# Mutating a minibinder against a Nocardia AAA domain-containing protein

Target, an AAA domain-containing protein from Nocardia (possibly a single domain of it): MSHIPLRPLPPRGRRLSVAHAVAPPMNQRAPIWDRPVPHEESRPPLVWLMGAHGGAGVSTLSRMLAPAADCGRQWPAVLGGESPFIVLVARETIEGLSRAHHLLRQWHSGLAGDRSVLLGLVTCAYQSGRQPKQIRQYLDVMWDLVPEDGRWRIEWQPTWPLTEMKELPVWTPGSIAPAKGPDPLAAVRNVGESLITTVTAAMRPTSEGDLK

Starting binder, 93 residues: FEAIYRAIAKDPFQRRFIEKIRTADEERLSRLVSKFTYFELNVLAGMFGAVNSIEELKKLRDKARRIDGKHARIFAKALQEVIKEKEEEEAAQ

The predicted pose of the binder on its target:
Amino acid sequence: MSHIPLRPLPPRGRRLSVAHAVAPPMNQRAPIWDRPVPHEESRPPLVWLMGAHGGAGVSTLSRMLAPAADCGRQWPAVLGGESPFIVLVARETIEGLSRAHHLLRQWHSGLAGDRSVLLGLVTCAYQSGRQPKQIRQYLDVMWDLVPEDGRWRIEWQPTWPLTEMKELPVWTPGSIAPAKGPDPLAAVRNVGESLITTVTAAMRPTSEGDLK
Amino acid sequence: FEAIYRAIAKDPFQRRFIEKIRTADEERLSRLVSKFTYFELNVLAGMFGAVNSIEELKKLRDKARRIDGKHARIFAKALQEVIKEKEEEEAAQ
């Protein structure tokens, strides 16, 4: 096992004390990787996407967001040169949000390892139109556990299920929306740009005076 | 991956930091790299390569190789990987 200490990072959002956070039941906790997350690319991703459940949308998002990769629904232990940054992904159903809620509680309770940094939660709409009231109310409860700048929603995308994975477009930083016609990356552009901004800020030196 | 690193390197703090790394002597570089995680050293190497020449990469790699410590060795390795990628891209043109 690689034993590489992380430099302290600035707080990313609210981390509740054990007295204020209720740990999820044991059977609702995700395991923690005991080795580097399997990853076929030679370079580690900038951010891990962690699905709260099967069908949350991680395969599609990891294809469409060049900086991100799927961590296999287990918490990265942040071994070797792995990214500590994690974004949870859930479908906007009561069950999907419930599973995401358990994972948020797990991370805030200190039960997801001691090296990961939760950046936020992406919810993927289940249907077109206005977000149902019951969904909005549940998210309102959950948002206290999600960094304010890490609350992302992917609107319903009817064409994605009709498109082969290899044909989905890929967002990279610097991608520019087309001057004419629809933007094929519109659904993920804000998430991608926010991820770069958030990670860039998180990686700034903490002692600027020491760098002079 | 270069587009990702270039985007991070556009931040004014990161840009100034990259310049300080570029001009650091061995003692200062040793102190700086010891403060970063291995992940951060990998990203730093990528950012440095996105905004500096292969010649500057090689100078920094050689400096890092002269520094004792695991962080410096990881940083030198990360720089070498960036150098290899850039040389392969140039050979393919």

The site combined a target helix bearing Thr200 and Met203, a largely nonpolar patch around Leu46 and Phe85, and loops carrying Arg43, Arg204 and Asp210. The binder met it mainly through its first four helices, with salt bridges to those charged residues.

All structures and binding changes here were computational predictions, not observations. Each candidate was made from the best design so far, called the reference, and compared with it.

## Candidate 1: Phe1Ile + Ala7Leu + Thr37Val

These mutations were predicted to leave the binder holding the target far less tightly. Binder Ile1 only grazed target Arg43, where the phenyl ring had packed. Leu7 still met target Pro173, while Val37 moved from target Leu6 to Arg7. The binder gained a salt bridge from Arg16 to target Glu208, but its Ile8, Asp11 and Phe13 each lost packing, suggesting a shift beyond the mutated positions. The starting design remained the reference.

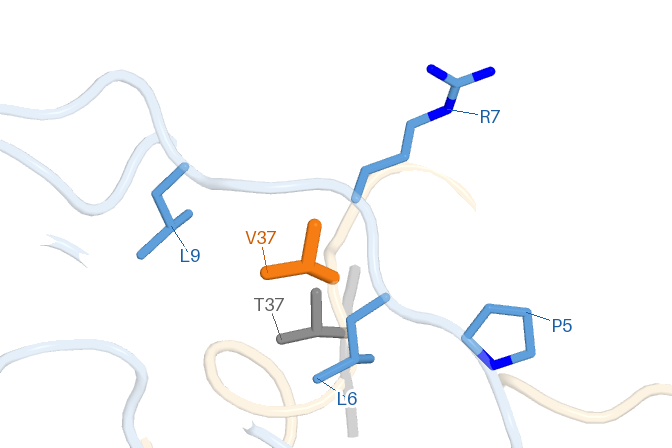
Thr37Val near target Pro5, Leu6, Arg7 and Leu9, with the old side chain gray, the new one orange and target residues blue. The close-ups each come from a single predicted structure, whose polar contacts are dashed; the text follows the consensus of the predictions, so the two can differ.

## Candidate 2: Tyr38Phe + Phe39Tyr + Glu40Gln

With these mutations, the binder's predicted hold on the target tightened. In helix 4, Tyr39 kept the ring against target Leu46 and Glu82 through Phe85, and added a hydrogen bond to the Leu46 backbone. Glu40 had made no lasting contact, whereas neutral Gln40 lay against target Leu6 and Met203 and hydrogen-bonded to the Ala202 backbone. An amide can donate to a backbone carbonyl as a carboxylate cannot, which may have helped. Phe38 kept target Gly80 but lost Ile4. All three mutations went into the new reference, their separate contributions unresolved.

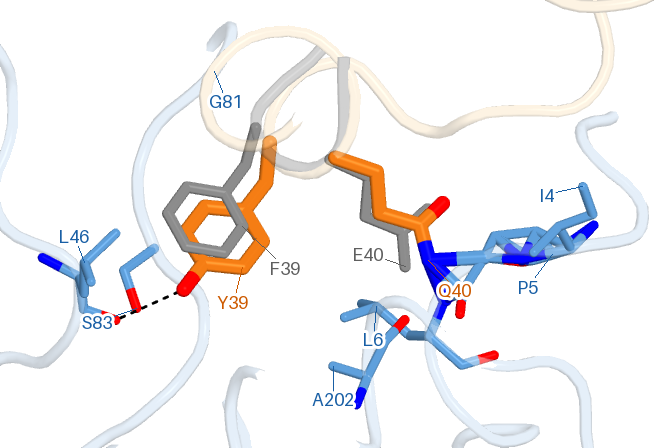
Phe39Tyr and Glu40Gln beside target Leu6, Leu46, Ser83 and Ala202.

## Candidate 3: Ile8Leu + Phe38Arg + Met47Arg

This variant was predicted to bind much less tightly than the reference and was dropped. It could not be placed reliably on the target. In the reference, binder Ile8 had rested on target Val199 and Thr200, Phe38 on Gly80, and Met47 on Met203. Putting charges at nonpolar contacts may have been costly, as may changing the branching at position 8.

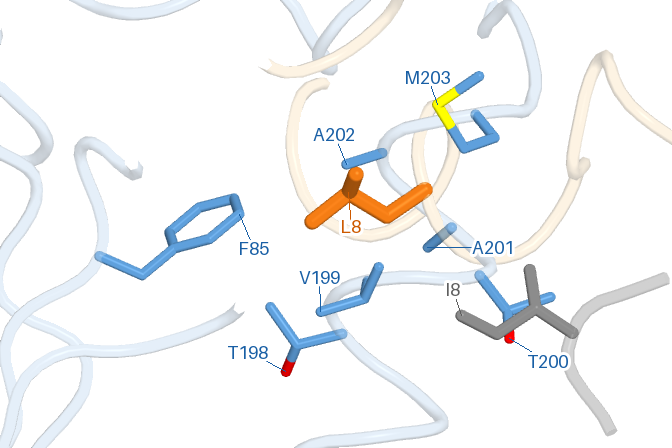
Ile8Leu, laid onto the reference pose, near target Val199, Thr200 and Met203.

## Candidate 4: Ile8Gly + Lys20Trp + Glu85Asp

Next to the reference, this variant bound far worse in the prediction, with no trustworthy pose, and was discarded. Glycine removed the helix 1 side chain that had covered target Val199 and Thr200, and it also tends to weaken helices. Tryptophan replaced a lysine that had hydrogen-bonded to the backbone of target Leu211, while the shorter Asp85 may have struggled to reach target Arg43. Any of these could have contributed.

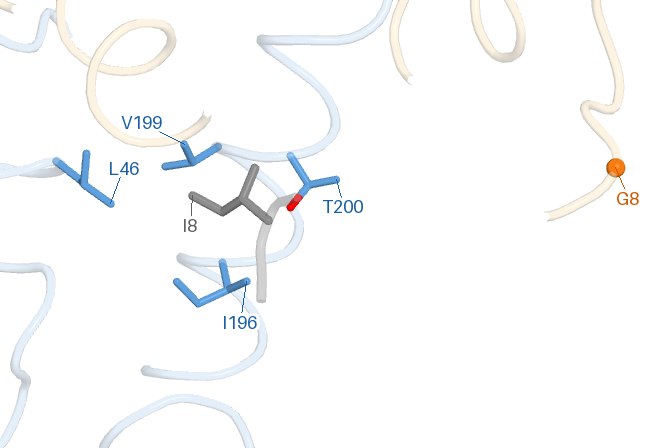
Ile8Gly, laid onto the reference pose, beside target Leu46, Ile196, Val199 and Thr200.

## Candidate 5: Phe1Gln + Phe17Tyr + Val43Ala

This variant was predicted to bind less strongly, so the reference stood. Binder Gln1 only skimmed target Glu41 and Arg43, losing the ring's packing on Arg43. Tyr17 kept target Leu211 and added Pro205. The smaller Ala43 still reached target Met203, but binder Gln14 and Gln40 no longer packed there. Thinner coverage of that methionine was a plausible cost, although binder Ile8 moved onto it from Val199.

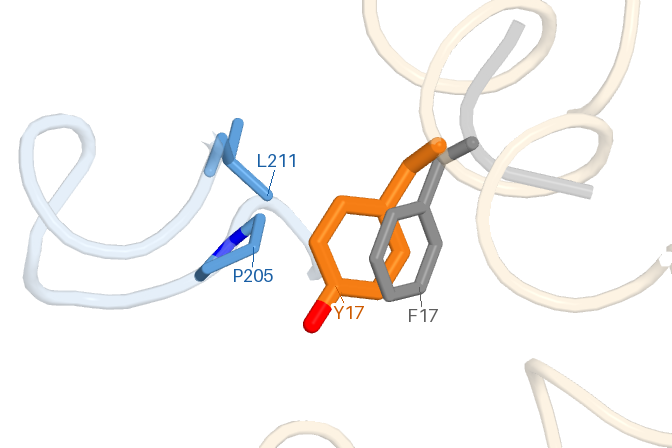
Phe17Tyr beside target Pro205 and Leu211.

## Candidate 6: Tyr39Lys + Leu44His + Met47Gln

Benchmarked against the reference, this variant ranked far lower for predicted binding and was not kept. No dependable pose emerged. Lysine replaced the ring spanning the target's Leu46–Phe85 patch, while histidine and glutamine replaced nonpolar binder residues near target Met203. Making this face of helix 4 so polar likely removed much of its hydrophobic contact.

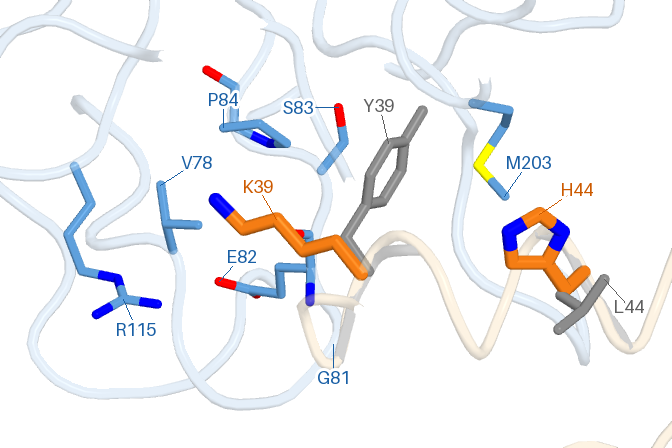
Tyr39Lys and Leu44His, laid onto the reference pose, near target Gly81 through Pro84, Arg115 and Met203.

## Candidate 7: Leu32Tyr + Tyr39Ser

This pair was computed to leave the binder far more weakly attached, and it was rejected. Binder Tyr32 packed against target Leu211 and hydrogen-bonded to its backbone, where leucine had made no stable contact. Ser39, however, only brushed target Gly81 through Pro84, having lost Leu46 and Phe85. Serine kept a hydroxyl without the ring's bulk or reach, and that loss apparently outweighed the new contacts.

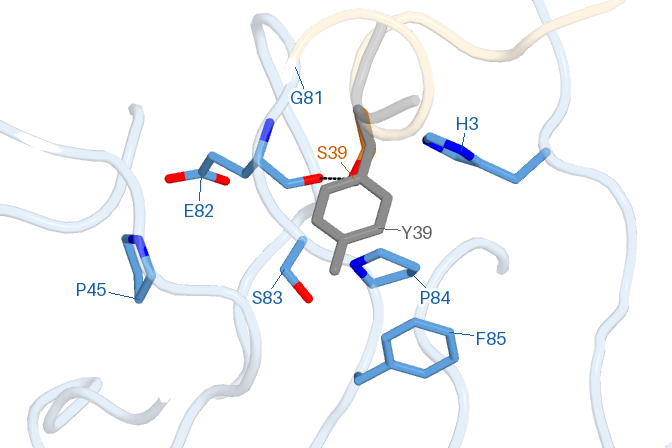
Tyr39Ser beside target Gly81 through Phe85.

## Candidate 8: Phe38Lys + Leu44Phe

With these mutations, the modelled hold on the target loosened, and the reference was unchanged. Binder Lys38 lay along target Gly80 and Gly81. Phe44 packed on target Met203, which leucine had scarcely reached, and binder Tyr39 also gained contact there. These added contacts did not explain the decline.

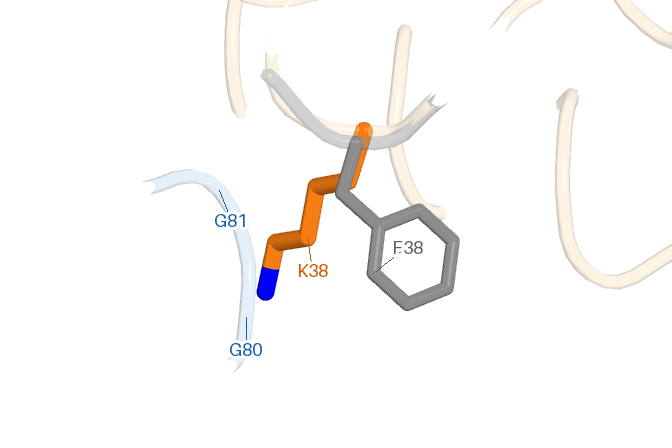
Phe38Lys beside target Gly80 and Gly81.

## Candidate 9: Leu32Thr + Gln40Glu + Glu85Ile

This variant was expected to bind less tightly than the reference and was set aside. Restoring glutamate at binder position 40 kept target Met203 but lost Leu6 and the Ala202 backbone hydrogen bond, consistent with a useful role for the amide. Ile85 packed on target Arg43 without a salt bridge, although binder Glu81 supplied one instead. Thr32 gained contact with target Leu211.

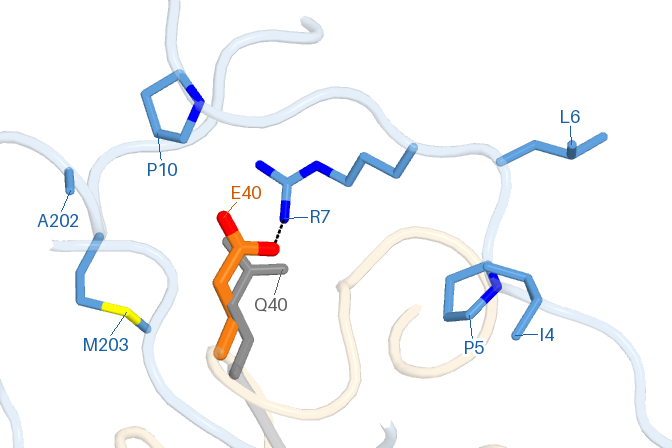
Gln40Glu near target Leu6, Arg7, Ala202 and Met203.

## Candidate 10: Glu2Asp + Ile8Trp + Phe36Leu

Next to the reference, predicted binding was far worse, and the variant went no further. Its placement on the target was uncertain. Binder Glu2 had lacked a persistent contact, while Phe36 had rested on target Met203. Tryptophan may have fitted poorly against target Val199 and Thr200. Together with the leucine and glycine variants, this hinted that position 8 preferred isoleucine's particular shape, though it was never changed alone.

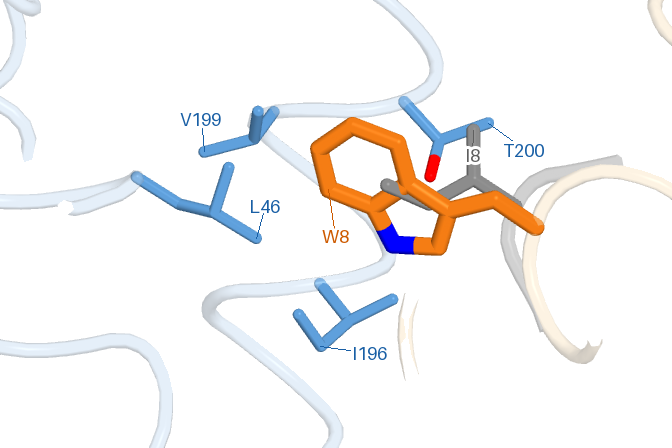
Ile8Trp beside target Leu46, Ile196, Val199 and Thr200.

## Candidate 11: Phe13Leu + Lys20Glu + Tyr39Leu

This variant was modelled as binding much less strongly and was not retained. Binder Leu39 met target Pro44, Ser83 and Met203 but left Leu46 and Phe85, suggesting that hydrophobicity alone could not replace a flat ring. Glu20 put a negative charge near target Asp210 in place of lysine's hydrogen bond to the Leu211 backbone. Leu13 hardly reached target Arg204 and lost Pro205 and Leu211.

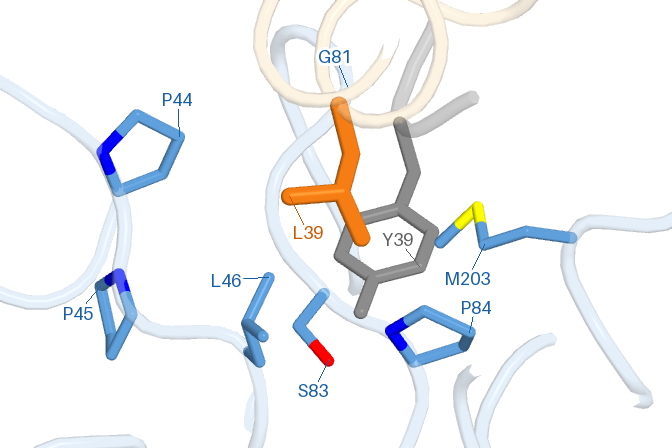
Tyr39Leu near target Pro44, Leu46, Ser83 and Met203.

## Candidate 12: Phe1Met + Tyr39Phe + Met47Leu

Benchmarked against the reference, this variant ranked about equally for predicted binding and did not replace it. Binder Phe39 lost target Leu6 and the Leu46 backbone hydrogen bond but still covered Leu46 and Glu82 through Phe85. The ring therefore seemed to matter more than the hydroxyl. Met1 gave up target Arg43 and Leu47 gave up target Met203, so those contacts also appeared dispensable in this combination.

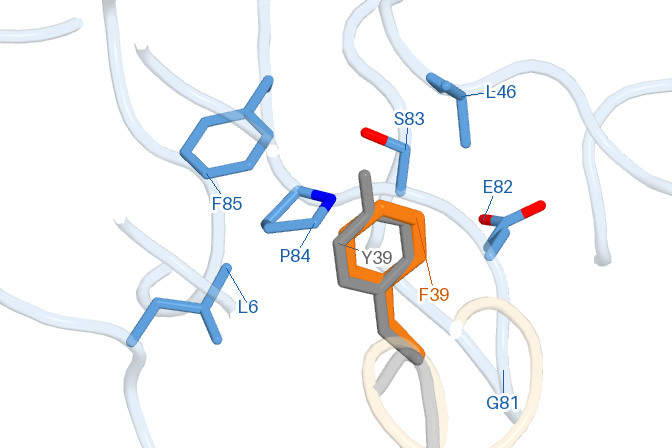
Tyr39Phe beside target Leu6, Leu46 and Gly81 through Phe85.

## Candidate 13: Tyr5Leu + Lys35Thr

These mutations were expected to leave the binder gripping the target far less tightly, so neither was kept. Binder Leu5 retained target Leu46 but lost the tyrosine's packing on Arg43. In helix 3, short, neutral Thr35 lost lysine's salt bridge to target Asp210 and only grazed Pro5. Either lost contact with a charged target residue could have driven the drop.

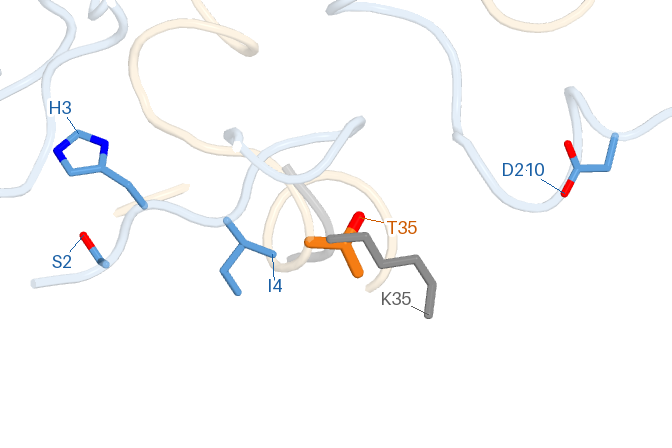
Lys35Thr near target Ser2, His3, Ile4 and Asp210.

## Candidate 14: Thr37Asp + Tyr39Leu + Gln40Asn

With this set, the predicted hold loosened sharply, and the reference stayed. Binder Leu39 again sat on target Pro44 and Ser83 instead of Leu46 and Phe85, and a new backbone hydrogen bond with target Gly81 apparently did not compensate. Asn40 kept target Met203 but lost Leu6 and the Ala202 hydrogen bond, perhaps because its amide was on a shorter side chain. Asp37, like the threonine before it, made only glancing contact.

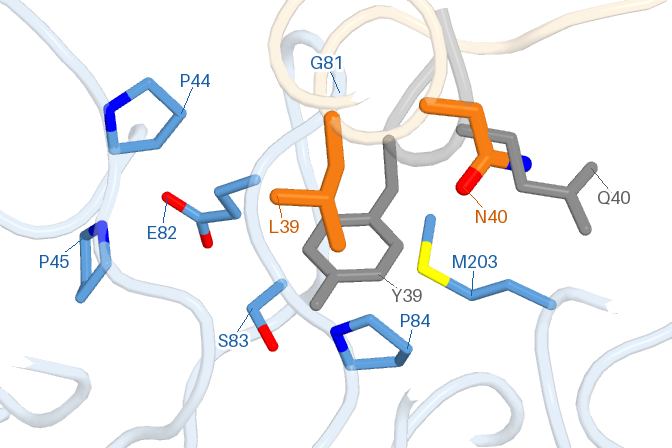
Tyr39Leu and Gln40Asn near target Pro44, Gly81, Ser83 and Met203.

## Candidate 15: Ala7Leu + Tyr39Asn + Val82Pro

This variant was computed to bind far less tightly than the reference and was abandoned. No credible pose was found. Binder Asn39 removed the aromatic ring, as in other poorly ranked variants. Proline could have disrupted helix 6, where Val82 had met target Arg43, and Leu7 added bulk where alanine had faced target Pro173.

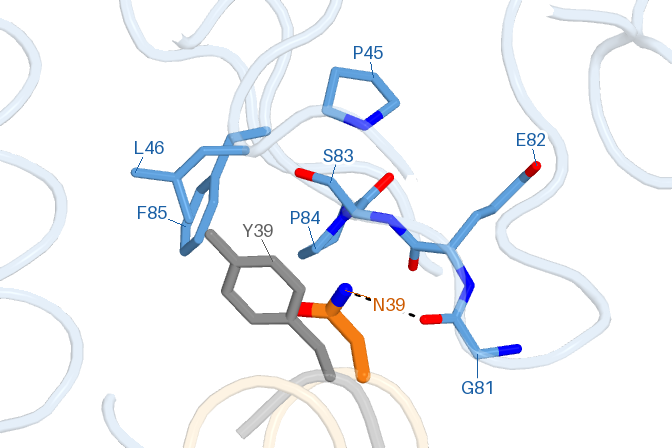
Tyr39Asn, laid onto the reference pose, beside target Leu46 and Gly81 through Phe85.

## Candidate 16: Phe13Pro + Gln14Asn

Next to the reference, this variant was predicted to bind better. Binder Gln14 had hydrogen-bonded to the backbone of target Met203. The shorter Asn14 instead bonded to the backbones of target Thr200 and Arg204 while packing on Met203 and Arg204. Pro13 kept target Arg204 but gave up Pro205 and Leu211, and binder Phe17 took over Pro205. Proline often suits the start of a helix and may have steadied helix 2 for asparagine's bonds. Both mutations were carried forward, neither having been tested alone.

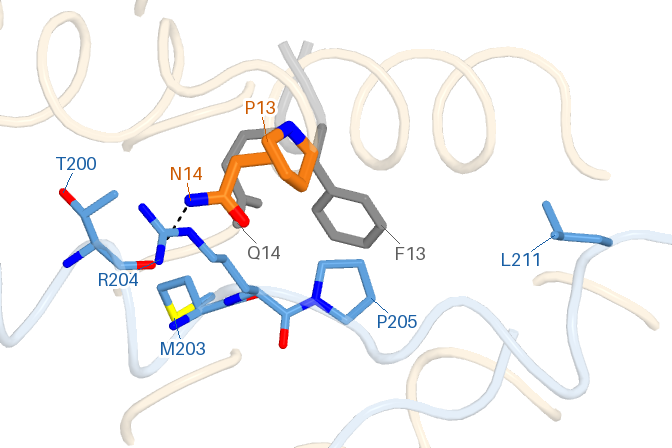
Gln14Asn and Phe13Pro beside target Thr200, Met203, Arg204, Pro205 and Leu211.

## The final design

Candidate 16 was the best overall, carrying Phe13Pro + Gln14Asn + Tyr38Phe + Phe39Tyr + Glu40Gln. Its predicted binding was far better than the starting design's, and its interface was modelled with confidence.

Final sequence: FEAIYRAIAKDPPNRRFIEKIRTADEERLSRLVSKFTFYQLNVLAGMFGAVNSIEELKKLRDKARRIDGKHARIFAKALQEVIKEKEEEEAAQ

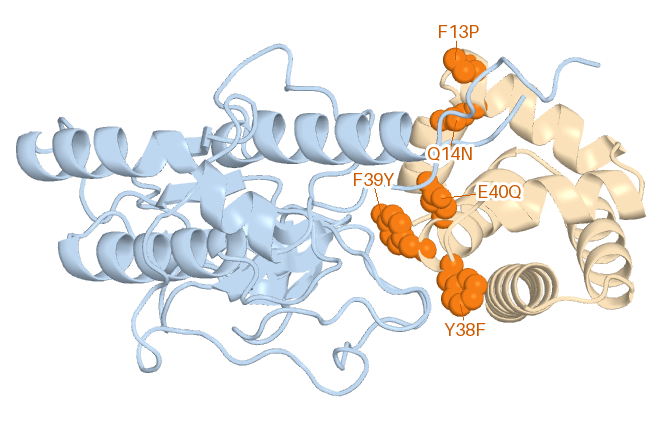
The final complex, with the target pale blue, the binder pale orange and side chains differing from the start as orange spheres.

## What the target wanted from a binder

The predictions most consistently favored an aromatic ring, tyrosine or phenylalanine, at binder position 39, covering target Leu46 and Glu82 through Phe85. They also favored Ile8 against target Val199 and Thr200, and amides of suitable length bonding to the target backbone: Gln40 to Ala202, and Asn14, alongside Pro13, to Thr200 and Arg204.

Around this core, the best design placed binder Tyr5 on target Arg43 and Leu46, Phe38 on Gly80, and Val43 on Met203. It paired binder Asp11, Lys35 and Glu85 with the oppositely charged target Arg204, Asp210 and Arg43.

The predictions argued against nonaromatic residues at binder position 39, reshaping position 8, positive charge at 38, an acid at 20 or 40, and losing Tyr5 and Lys35 together. Because the mutations came in groups, these preferences remained inferences, and extra contacts alone did not reliably improve predicted binding.